Recognition of a Knr4/Smi1-like protein by a nanobody

The target is a Knr4/Smi1-like domain-containing protein from Actinomycetes.

Target sequence: MVGKRWWTVMEFGEFDALVLRTREGLRTQDYPEGFFPFDSWRSSEEEIERVEQELDVRLPGQYKEFMVRHGGGAFLFVDLLPVVAPGPRAEDLVSVNRDSLRETGFLAVAPVGTGDWWGFTLTGTECDEAVDLRSHDDGLREREAPGFLDFLVRHGLGCDS

Starting nanobody sequence: QVQLVESGGGLVQAGGSLRLSCAASRRTDSISKMAWFRQAPGKEREFVAKIIMSTGVTTYGDSVKGRFTISRDNAEYLVYLQMDSLKPEDTAVYYCAAFARILVGGRLVPQVYWGQGTQVTVSS

Backbone model:
């Protein structure tokens, strides 16, 4: 029966528990220090609000809360754009999206590594909660996850939830 | 699979400079980030620098911040490590690493690749 899958949207409590278990497992694998796969370039609510105003968008609630709690950068197998760049040579949400956002109706948040991007589709100024993959070849979109935390579990942690 | 080839190592006097290069043999869009690590005799492997290939976001280890610069050539999947103001403490084998996603059975699977290393020796 598929009803439980359709009604079971990832919440922060469950997500945080998965992250903790994954981090505990990594400590036992002798990962080289510094190549640790979890960055934490957090943004304040005020910084996020300024970026929303600059791009004229409303970001998804899960995404904003994640950026306050955990932050951008590496999240195991995914590399998230920081909301605000940590330095002058780095890209951030604004620099990647400023020129393309209105033409594409897509806010890119993480590179796949294939030239494609994961991100949010816009309706007017509002970002959809779901995460889509936008192909660099033809701009076509495929739904990857129903929400940002589900996306991070699937592609960041490498789990099928 | 992906092979990483480091070059540019050698002997240099303290205060000097070297530039390391790392090239990915497969040159694929699947490499999402590349990094340098180093290991001195009798010590654990130490993170030096990393760069996100699609965005140019960089991160540095505390011991090299301000002296080393990681950079990329997007068209070639080449990464460079410019090492300035070298100290004897920088003597180590330097390893290139790449984090990639590879298509296996219709799924993108994460993989980490390591180079063979290149020796850097800084004389006092």
């Amino acid at each position: 029966m598929v009803g439980k899958r359709w009604w079971t949207v990832m919440e922060f409590g469950e997500f945080d528990a998965l992250v903790l278990r994954t981090r505990e497992g990594l400590r036992t694998q002798d990962y080289p220090e510094g190549f640790f796969p979890f960055d934490s370039w957090r943004s304040s609510e005020e910084e996020i609000e300024r970026v929303e105003q600059e791009l004229d968008v409303r970001l998804p609630g899960q995404y904003k809360e994640f950026m306050v709690r955990h932050g951008g950068g590496a999240f195991l197998f995914v590399d998230l754009l920081p909301v605000v760049a940590p330095g002058p040579r780095a890209e951030d949400l604004v620099s990647v999206n400023r020129d393309s956002l209105r033409e594409t109706g897509f806010l890119a948040v993480a590179p796949v590594g294939t030239g494609d991007w994961w991100g949010f589709t816009l309706t007017g100024t509002e970002c959809d909660e779901a995460v889509d993959l936008r192909s660099h070849d033809d701009g076509l979109r495929e739904r990857e996850a129903p929400g940002f935390l589900d996306f991070l579990v699937r592609h960041g942690l490498g789990c099928d939830s | 699979q992906v092979q990483l080839v480091e070059s540019g190592g050698g002997l240099v006097q303290a205060g000097g400079s070297l530039r390391l290069s790392c090239a990915a043999s497969r040159r694929t869009d699947s490499i999402s980030k590349m990094a340098w690590f180093r290991q001195a005799p009798g010590k654990e492997r130490e993170f030096v620098a990393k760069i996100i290939m699609s965005t140019g976001v960089t991160t540095y280890g505390d011991s090299v911040k301000g002296r080393f610069t990681i950079s990329r050539d997007n068209a070639e999947y080449l990464v460079y490590l410019q090492m300035d103001s070298l100290k004897p403490e920088d003597t180590a084998v330097y390893y290139c690493a790449a984090f990639a996603r590879i298509l296996v059975g219709g799924r993108l699977v994460p993989q980490v690749y390591w180079g063979q290393g290149t020796q850097v020796t800084v004389s006092s």

All structures and binding outcomes here are computed predictions, and none rests on an experiment.

The first step evaluates G56D, in the binder's CDR2 (numbered sequentially along the chain), and the predicted effect on binding is unfavorable. Gly56 only grazes the target's Arg89 and Ala90. The variant cannot be placed reliably on the target, so its contacts offer no explanation, though the loop may need glycine's small size or backbone freedom. The starting design remains the current lead.

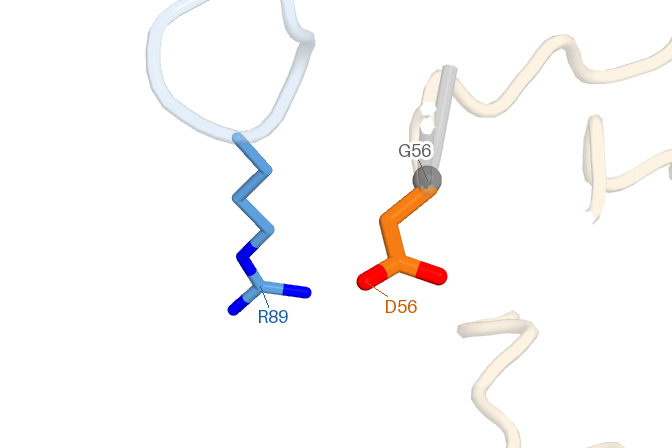
G56D beside the target's Arg89, with the old side chain gray, the new one orange and target residues blue, as in all close-ups. Only one of the repeated predictions is pictured each time, with dashes for its possible hydrogen bonds; the text goes by what most predictions agree on, which may be fewer bonds.

As a result of R101F, in CDR3, predicted affinity roughly holds. Arg101 hydrogen-bonds to the target's backbone at Phe77 and Val112 and leans on its Trp118. A phenyl ring cannot make those bonds and lies against the target's Leu76 and Phe77 instead. The binder shifts, and its Lys33 loses a salt bridge to the target's Asp79 while its Ser54 gains a hydrogen bond there. The exchanges appear to cancel, and the substitution is not kept.

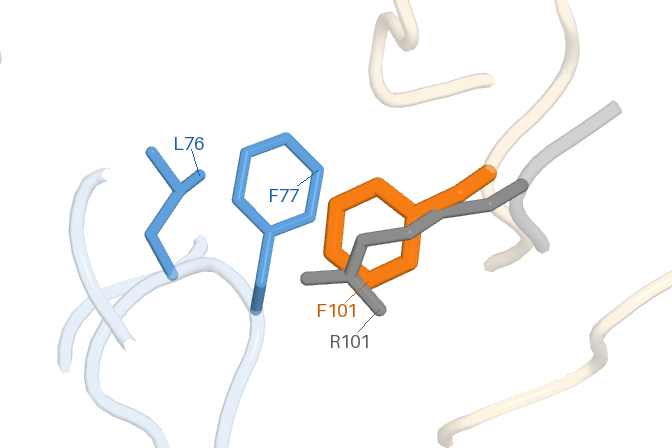
R101F with the target's Leu76 and Phe77.

Modelled binding after D29K/A35I, both in CDR1, is about the same. Lys29 gives up the backbone hydrogen bond and close contact that aspartate has with the target's Thr114. The larger Ile35 keeps alanine's contact with the target's Phe35 and also reaches its Pro37. One change may offset the other, and neither is carried forward.

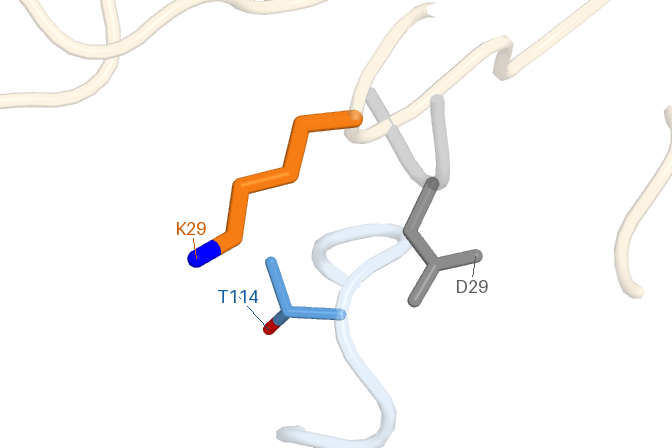
D29K with the target's Thr114.

T59M, in CDR2, yields a binder expected to grip the target less firmly than the current lead. Thr59 has no consistent partner on the target, and the variant's placement is uncertain, so the contacts leave the decline unexplained. Threonine stays.

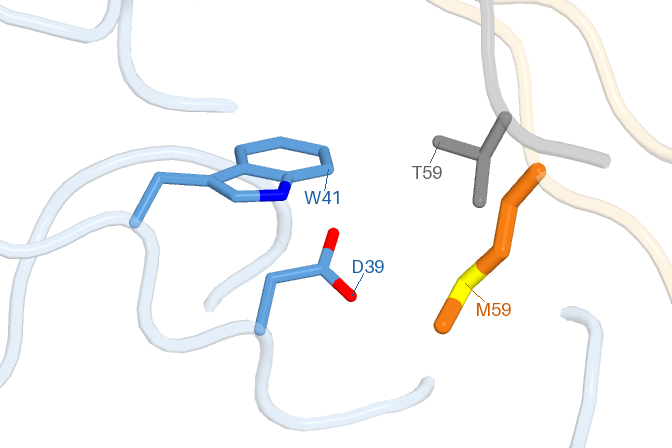
T59M with the target's Asp39 and Trp41.

In the K33S variant, altered in CDR1, the binder's predicted hold on the target is stronger. Lys33 rests on the target's Phe35 and forms a salt bridge with its Asp79, whereas serine merely brushes that ring. Nearby, the binder's Lys50, Ile52 and Ser54 gain contacts with the target's Phe35, Gly73 and Asp79, respectively, although some others lapse. Removing the long side chain may let CDR2 settle more closely, outweighing the lost charge pair. This variant becomes the current lead.

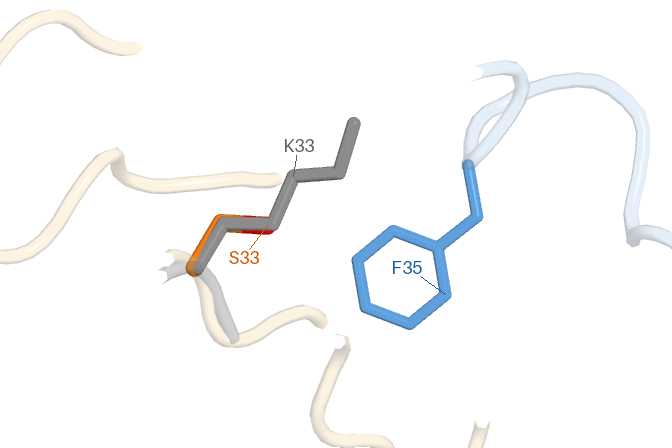
K33S with the target's Phe35.

The next step assesses F99Y, in CDR3, and the computed call is unfavorable. Both rings sit among the target's Tyr31, Phe35 and Pro37, and tyrosine adds a hydrogen bond to the backbone of its Leu76. No contact is lost, but the new bond may not repay the cost of stripping water from a hydroxyl in a largely nonpolar site. The substitution is dropped.

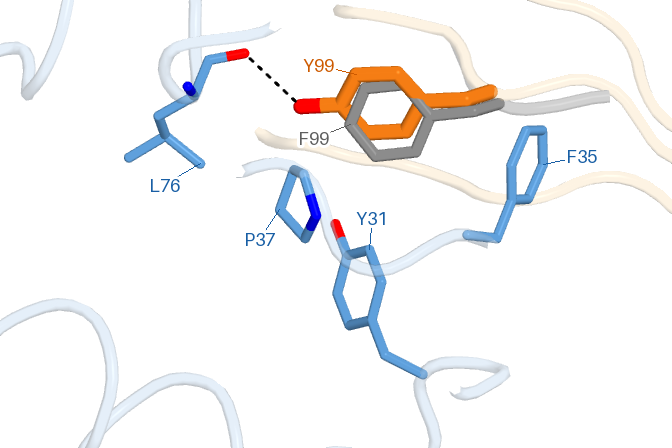
F99Y with the target's Tyr31, Phe35, Pro37 and Leu76.

As a result of L108E, also in CDR3, predicted affinity decreases. Glutamate still lies against the target's Phe77, but a carboxylate is probably a poorer companion for that ring than leucine's hydrocarbon branch. The binder's Ala97 also loses touch with the target's Phe35. Leucine is retained.

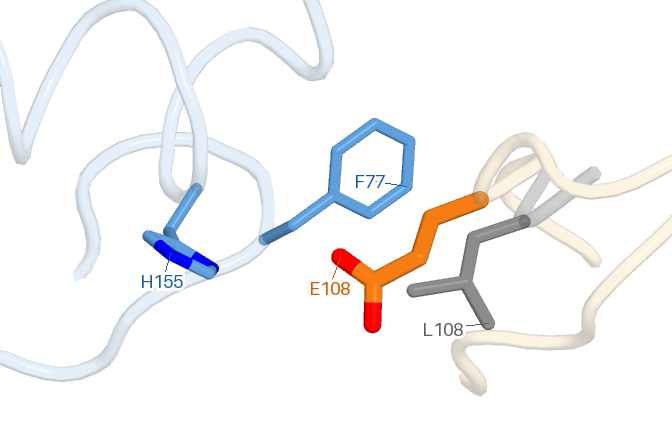
L108E with the target's Phe77 and His155.

Binding after S33N/S54Y/T55S/V109I, spanning all three CDRs, is predicted to be weaker. Tyr54 stays against the target's Pro111 but lacks serine's hydrogen bond to its Asp79, while Ser55 preserves a backbone bond to its Glu91. Binder positions 33 and 109 make little contact before or after. The binder shifts, trading contacts at the target's Gly34 and Phe35 for others at its Asp39, Phe77 and Asp160. No single substitution can be blamed, and all are set aside.

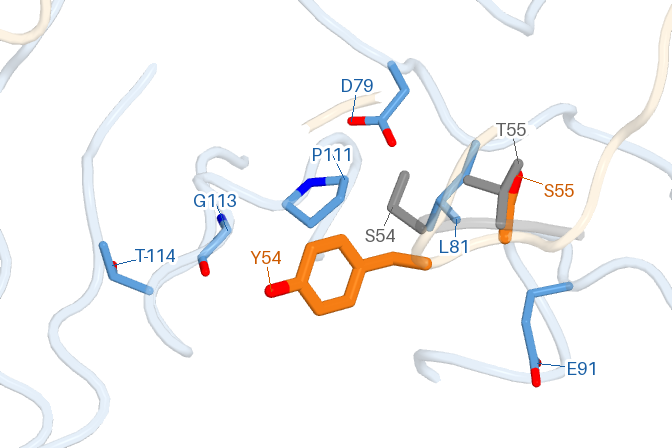
S54Y/T55S with the target's Asp79, Leu81, Glu91, Pro111, Gly113 and Thr114.

I52P, in CDR2, gives a binder modelled to grip far less firmly than the current lead. Ile52 fits against the target's Gly73 and Asp79, and with proline no dependable arrangement of the complex emerges. Proline restricts the backbone and lacks an amide hydrogen, so it may distort CDR2 as well as remove a useful side chain. Isoleucine stays.

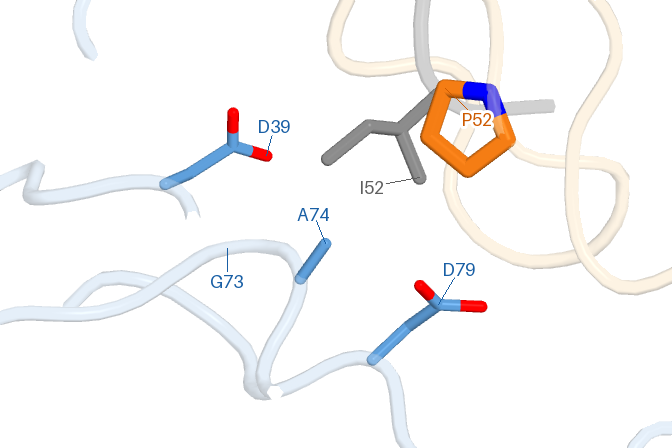
I52P with the target's Asp39, Gly73, Ala74 and Asp79.

In the L108S variant, the binder's computed hold is much weaker. Serine still meets the target's Phe77, so the contacts alone do not account for so large a decline. Taken with the glutamate result, it suggests that this CDR3 position needs nonpolar bulk to cover the ring, which serine scarcely supplies. The current lead stands.

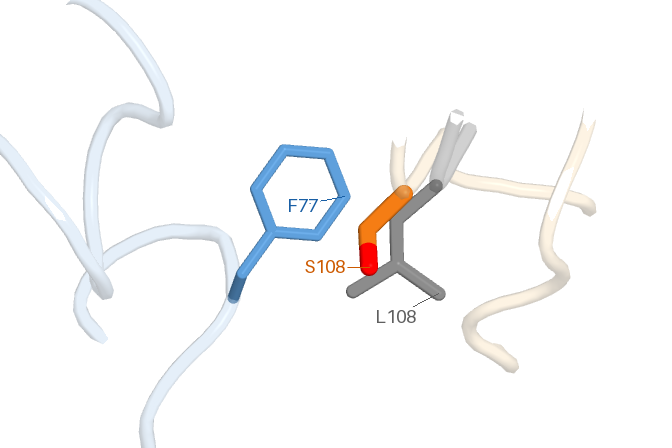
L108S with the target's Phe77.

When T55L, in CDR2, is evaluated, the prediction is strongly favorable. Leucine keeps threonine's backbone-to-backbone hydrogen bond with the target's Glu91 and adds close contact with its Asp79, Leu81 and Pro111. The longer, nonpolar side chain probably buries a hydrophobic patch that threonine leaves uncovered, without sacrificing the existing bond. The substitution joins K33S in the current lead.

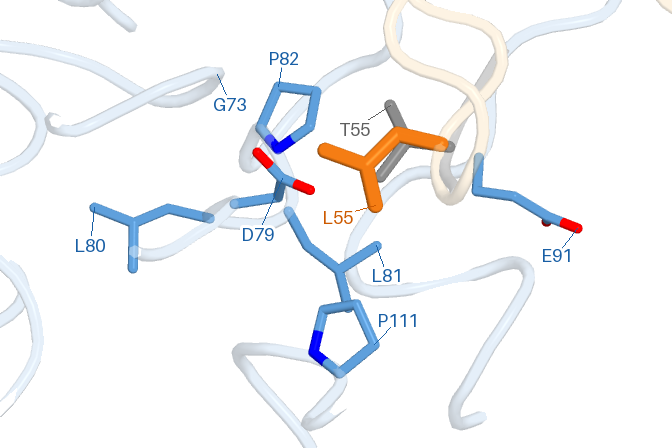
T55L with the target's Gly73, Asp79, Leu80, Leu81, Pro82, Glu91 and Pro111.

With M53L/V57I/F99I/L103Y, divided between CDR2 and CDR3, predicted affinity increases. Ile57, like valine, nestles against the target's Trp41, Pro82 and Pro86, and its extra carbon may fill the space better. Ile99 keeps phenylalanine's contacts with the target's Phe35 and Pro37 but no longer reaches its Tyr31. Binder positions 53 and 103 have no lasting partner in either form. Elsewhere, the binder's Pro110 gains the target's Pro37, and the binder's Val112 leaves the target's Phe35. The credit cannot be divided, and all four substitutions go forward.

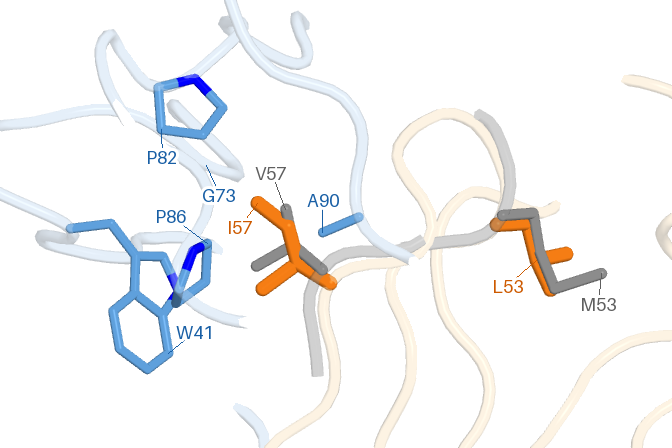
M53L/V57I with the target's Trp41, Gly73, Pro82, Pro86 and Ala90.

Computed binding after V112Y, in CDR3, is essentially the same. Tyrosine retains valine's contacts with the target's Tyr31 and Pro32 and extends to its Phe35, hydrogen-bonding to the backbone there. However, the binder's Pro110 loses a backbone bond to the target's Tyr31 and contact with its Pro37. The larger ring seems to gain at a neighbor's expense, and valine is kept.

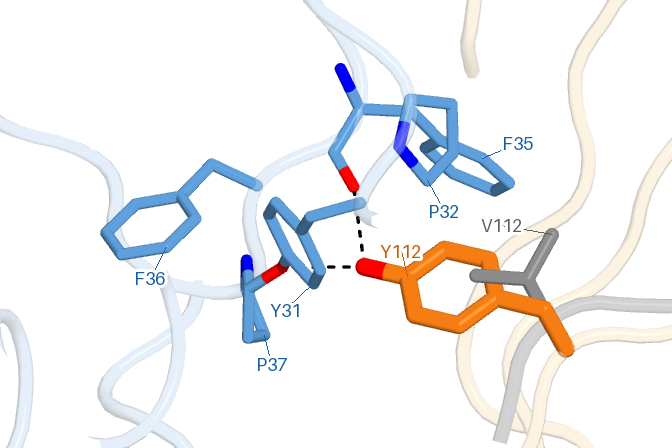
V112Y with the target's Tyr31, Pro32, Phe35, Phe36 and Pro37.

S33V/A35G/K50R/L108V, spread over the three CDRs, yields a binder predicted to grip less firmly than the current lead. Arg50 preserves lysine's contact with the target's Phe35 and salt bridge to its Asp39, adding a bond to its Gly34 backbone. Val33 still meets the target's Phe35, but Gly35 hardly reaches it, and Val108 offers the target's Phe77 a shorter side chain. Thinner nonpolar coverage is a plausible cause, though no substitution is isolated. None is retained.

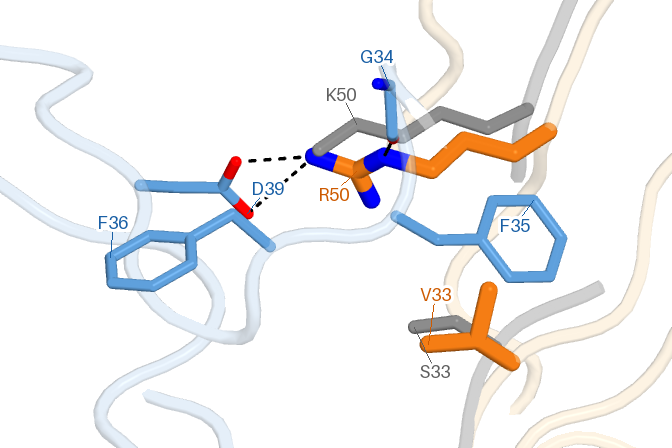
S33V/K50R with the target's Gly34, Phe35, Phe36 and Asp39.

In the L55R/I57E/T58A/R101K variant, altered in CDR2 and CDR3, the modelled hold is far weaker. Arg55 forms salt bridges with the target's Asp79 and Glu91 but loses the backbone bond to the latter. Glu57 abandons the target's Pro82 and Pro86, and Ala58 loses a glancing contact with its Trp41. Lys101 still touches the target's Phe77, without arginine's backbone hydrogen bonds or its salt bridge to Asp79. The new charge pairs apparently cannot cover these combined losses, and the set is discarded.

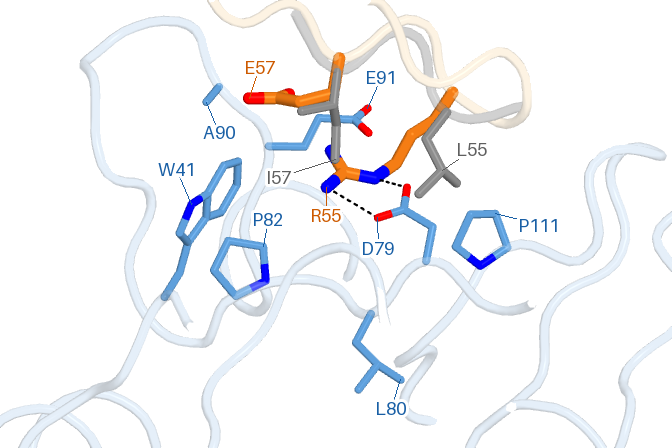
L55R/I57E with the target's Trp41, Asp79, Leu80, Pro82, Ala90, Glu91 and Pro111.

The next step evaluates V109M/P110A, in CDR3, and the computed call is favorable. Met109 skims the target's Phe77, as valine does, and also its Gln29. Ala110 keeps the backbone bond to the target's Tyr31 and contact with its Pro37, but gives up proline's packing against its Leu26, Tyr31, Leu76 and Phe77. These contacts do not explain the gain, though a less constrained loop may sit more comfortably. Both substitutions enter the current lead.

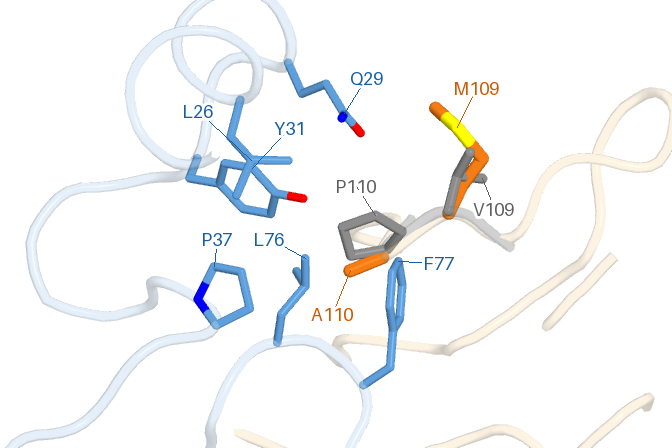
V109M/P110A with the target's Leu26, Gln29, Tyr31, Pro37, Leu76 and Phe77.

As a result of M109H, expected affinity holds about level. Histidine, like methionine, only brushes the target's Phe77, and the faint contact with its Gln29 disappears, while the binder's Ile52 picks up the target's Ala74. This CDR3 position seems peripheral enough to accept either side chain. Methionine stays.

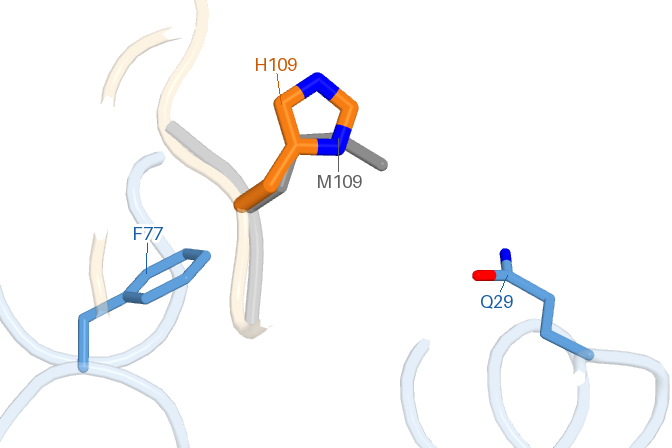
M109H with the target's Gln29 and Phe77.

The best design overall carries K33S/M53L/T55L/V57I/F99I/L103Y/V109M/P110A. Its interface is modelled with confidence, and it is predicted to bind far better than the starting nanobody.

Final sequence: QVQLVESGGGLVQAGGSLRLSCAASRRTDSISSMAWFRQAPGKEREFVAKIILSLGITTYGDSVKGRFTISRDNAEYLVYLQMDSLKPEDTAVYYCAAIARIYVGGRLMAQVYWGQGTQVTVSS

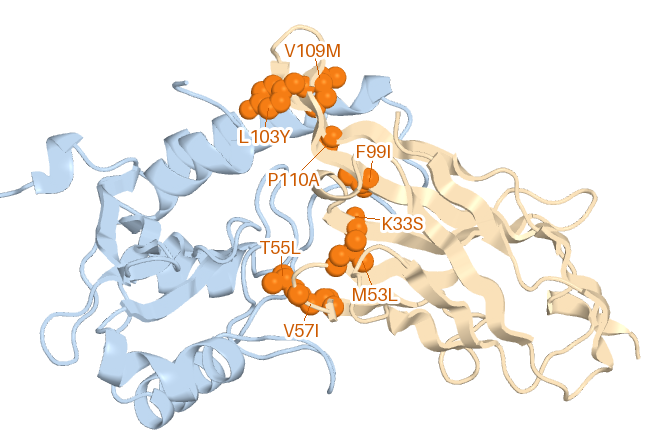
The whole final complex, with the target pale blue, the binder pale orange and side chains that differ from the start as orange spheres.

The predictions favor a binder that covers this target's loops with nonpolar side chains. The clearest cases are Leu55, against the target's Leu81 and Pro111, and Leu108, against its Phe77. The binder's Ile52 covers the target's Gly73 and Asp79, and its Ile57 the target's Trp41, Pro82 and Pro86. Around the target's Phe35 gather the binder's small Ser33, Ala35 and Ala97 and hydrophobic Phe37 and Ile99, while its Val112 and Trp114 meet the target's Pro32. The favored designs also keep a few polar anchors: Lys50 pairs with the target's Asp39, Ser54 and Arg101 engage its Asp79, and Arg101 bonds to its backbone from Leu76 to Val78, although phenylalanine at 101 fares about as well in the starting design.

The predictions disfavor polar or charged replacements at binder position 108, lysine at 33, proline at 52, aspartate at 56, methionine at 59 and tyrosine at 99. Charges at 55 and 57 are suspect, though tried only alongside other substitutions. On this surface, an added hydrogen bond or salt bridge is no assurance of better predicted binding, and the largest gain comes from adding nonpolar contact while leaving a backbone bond intact.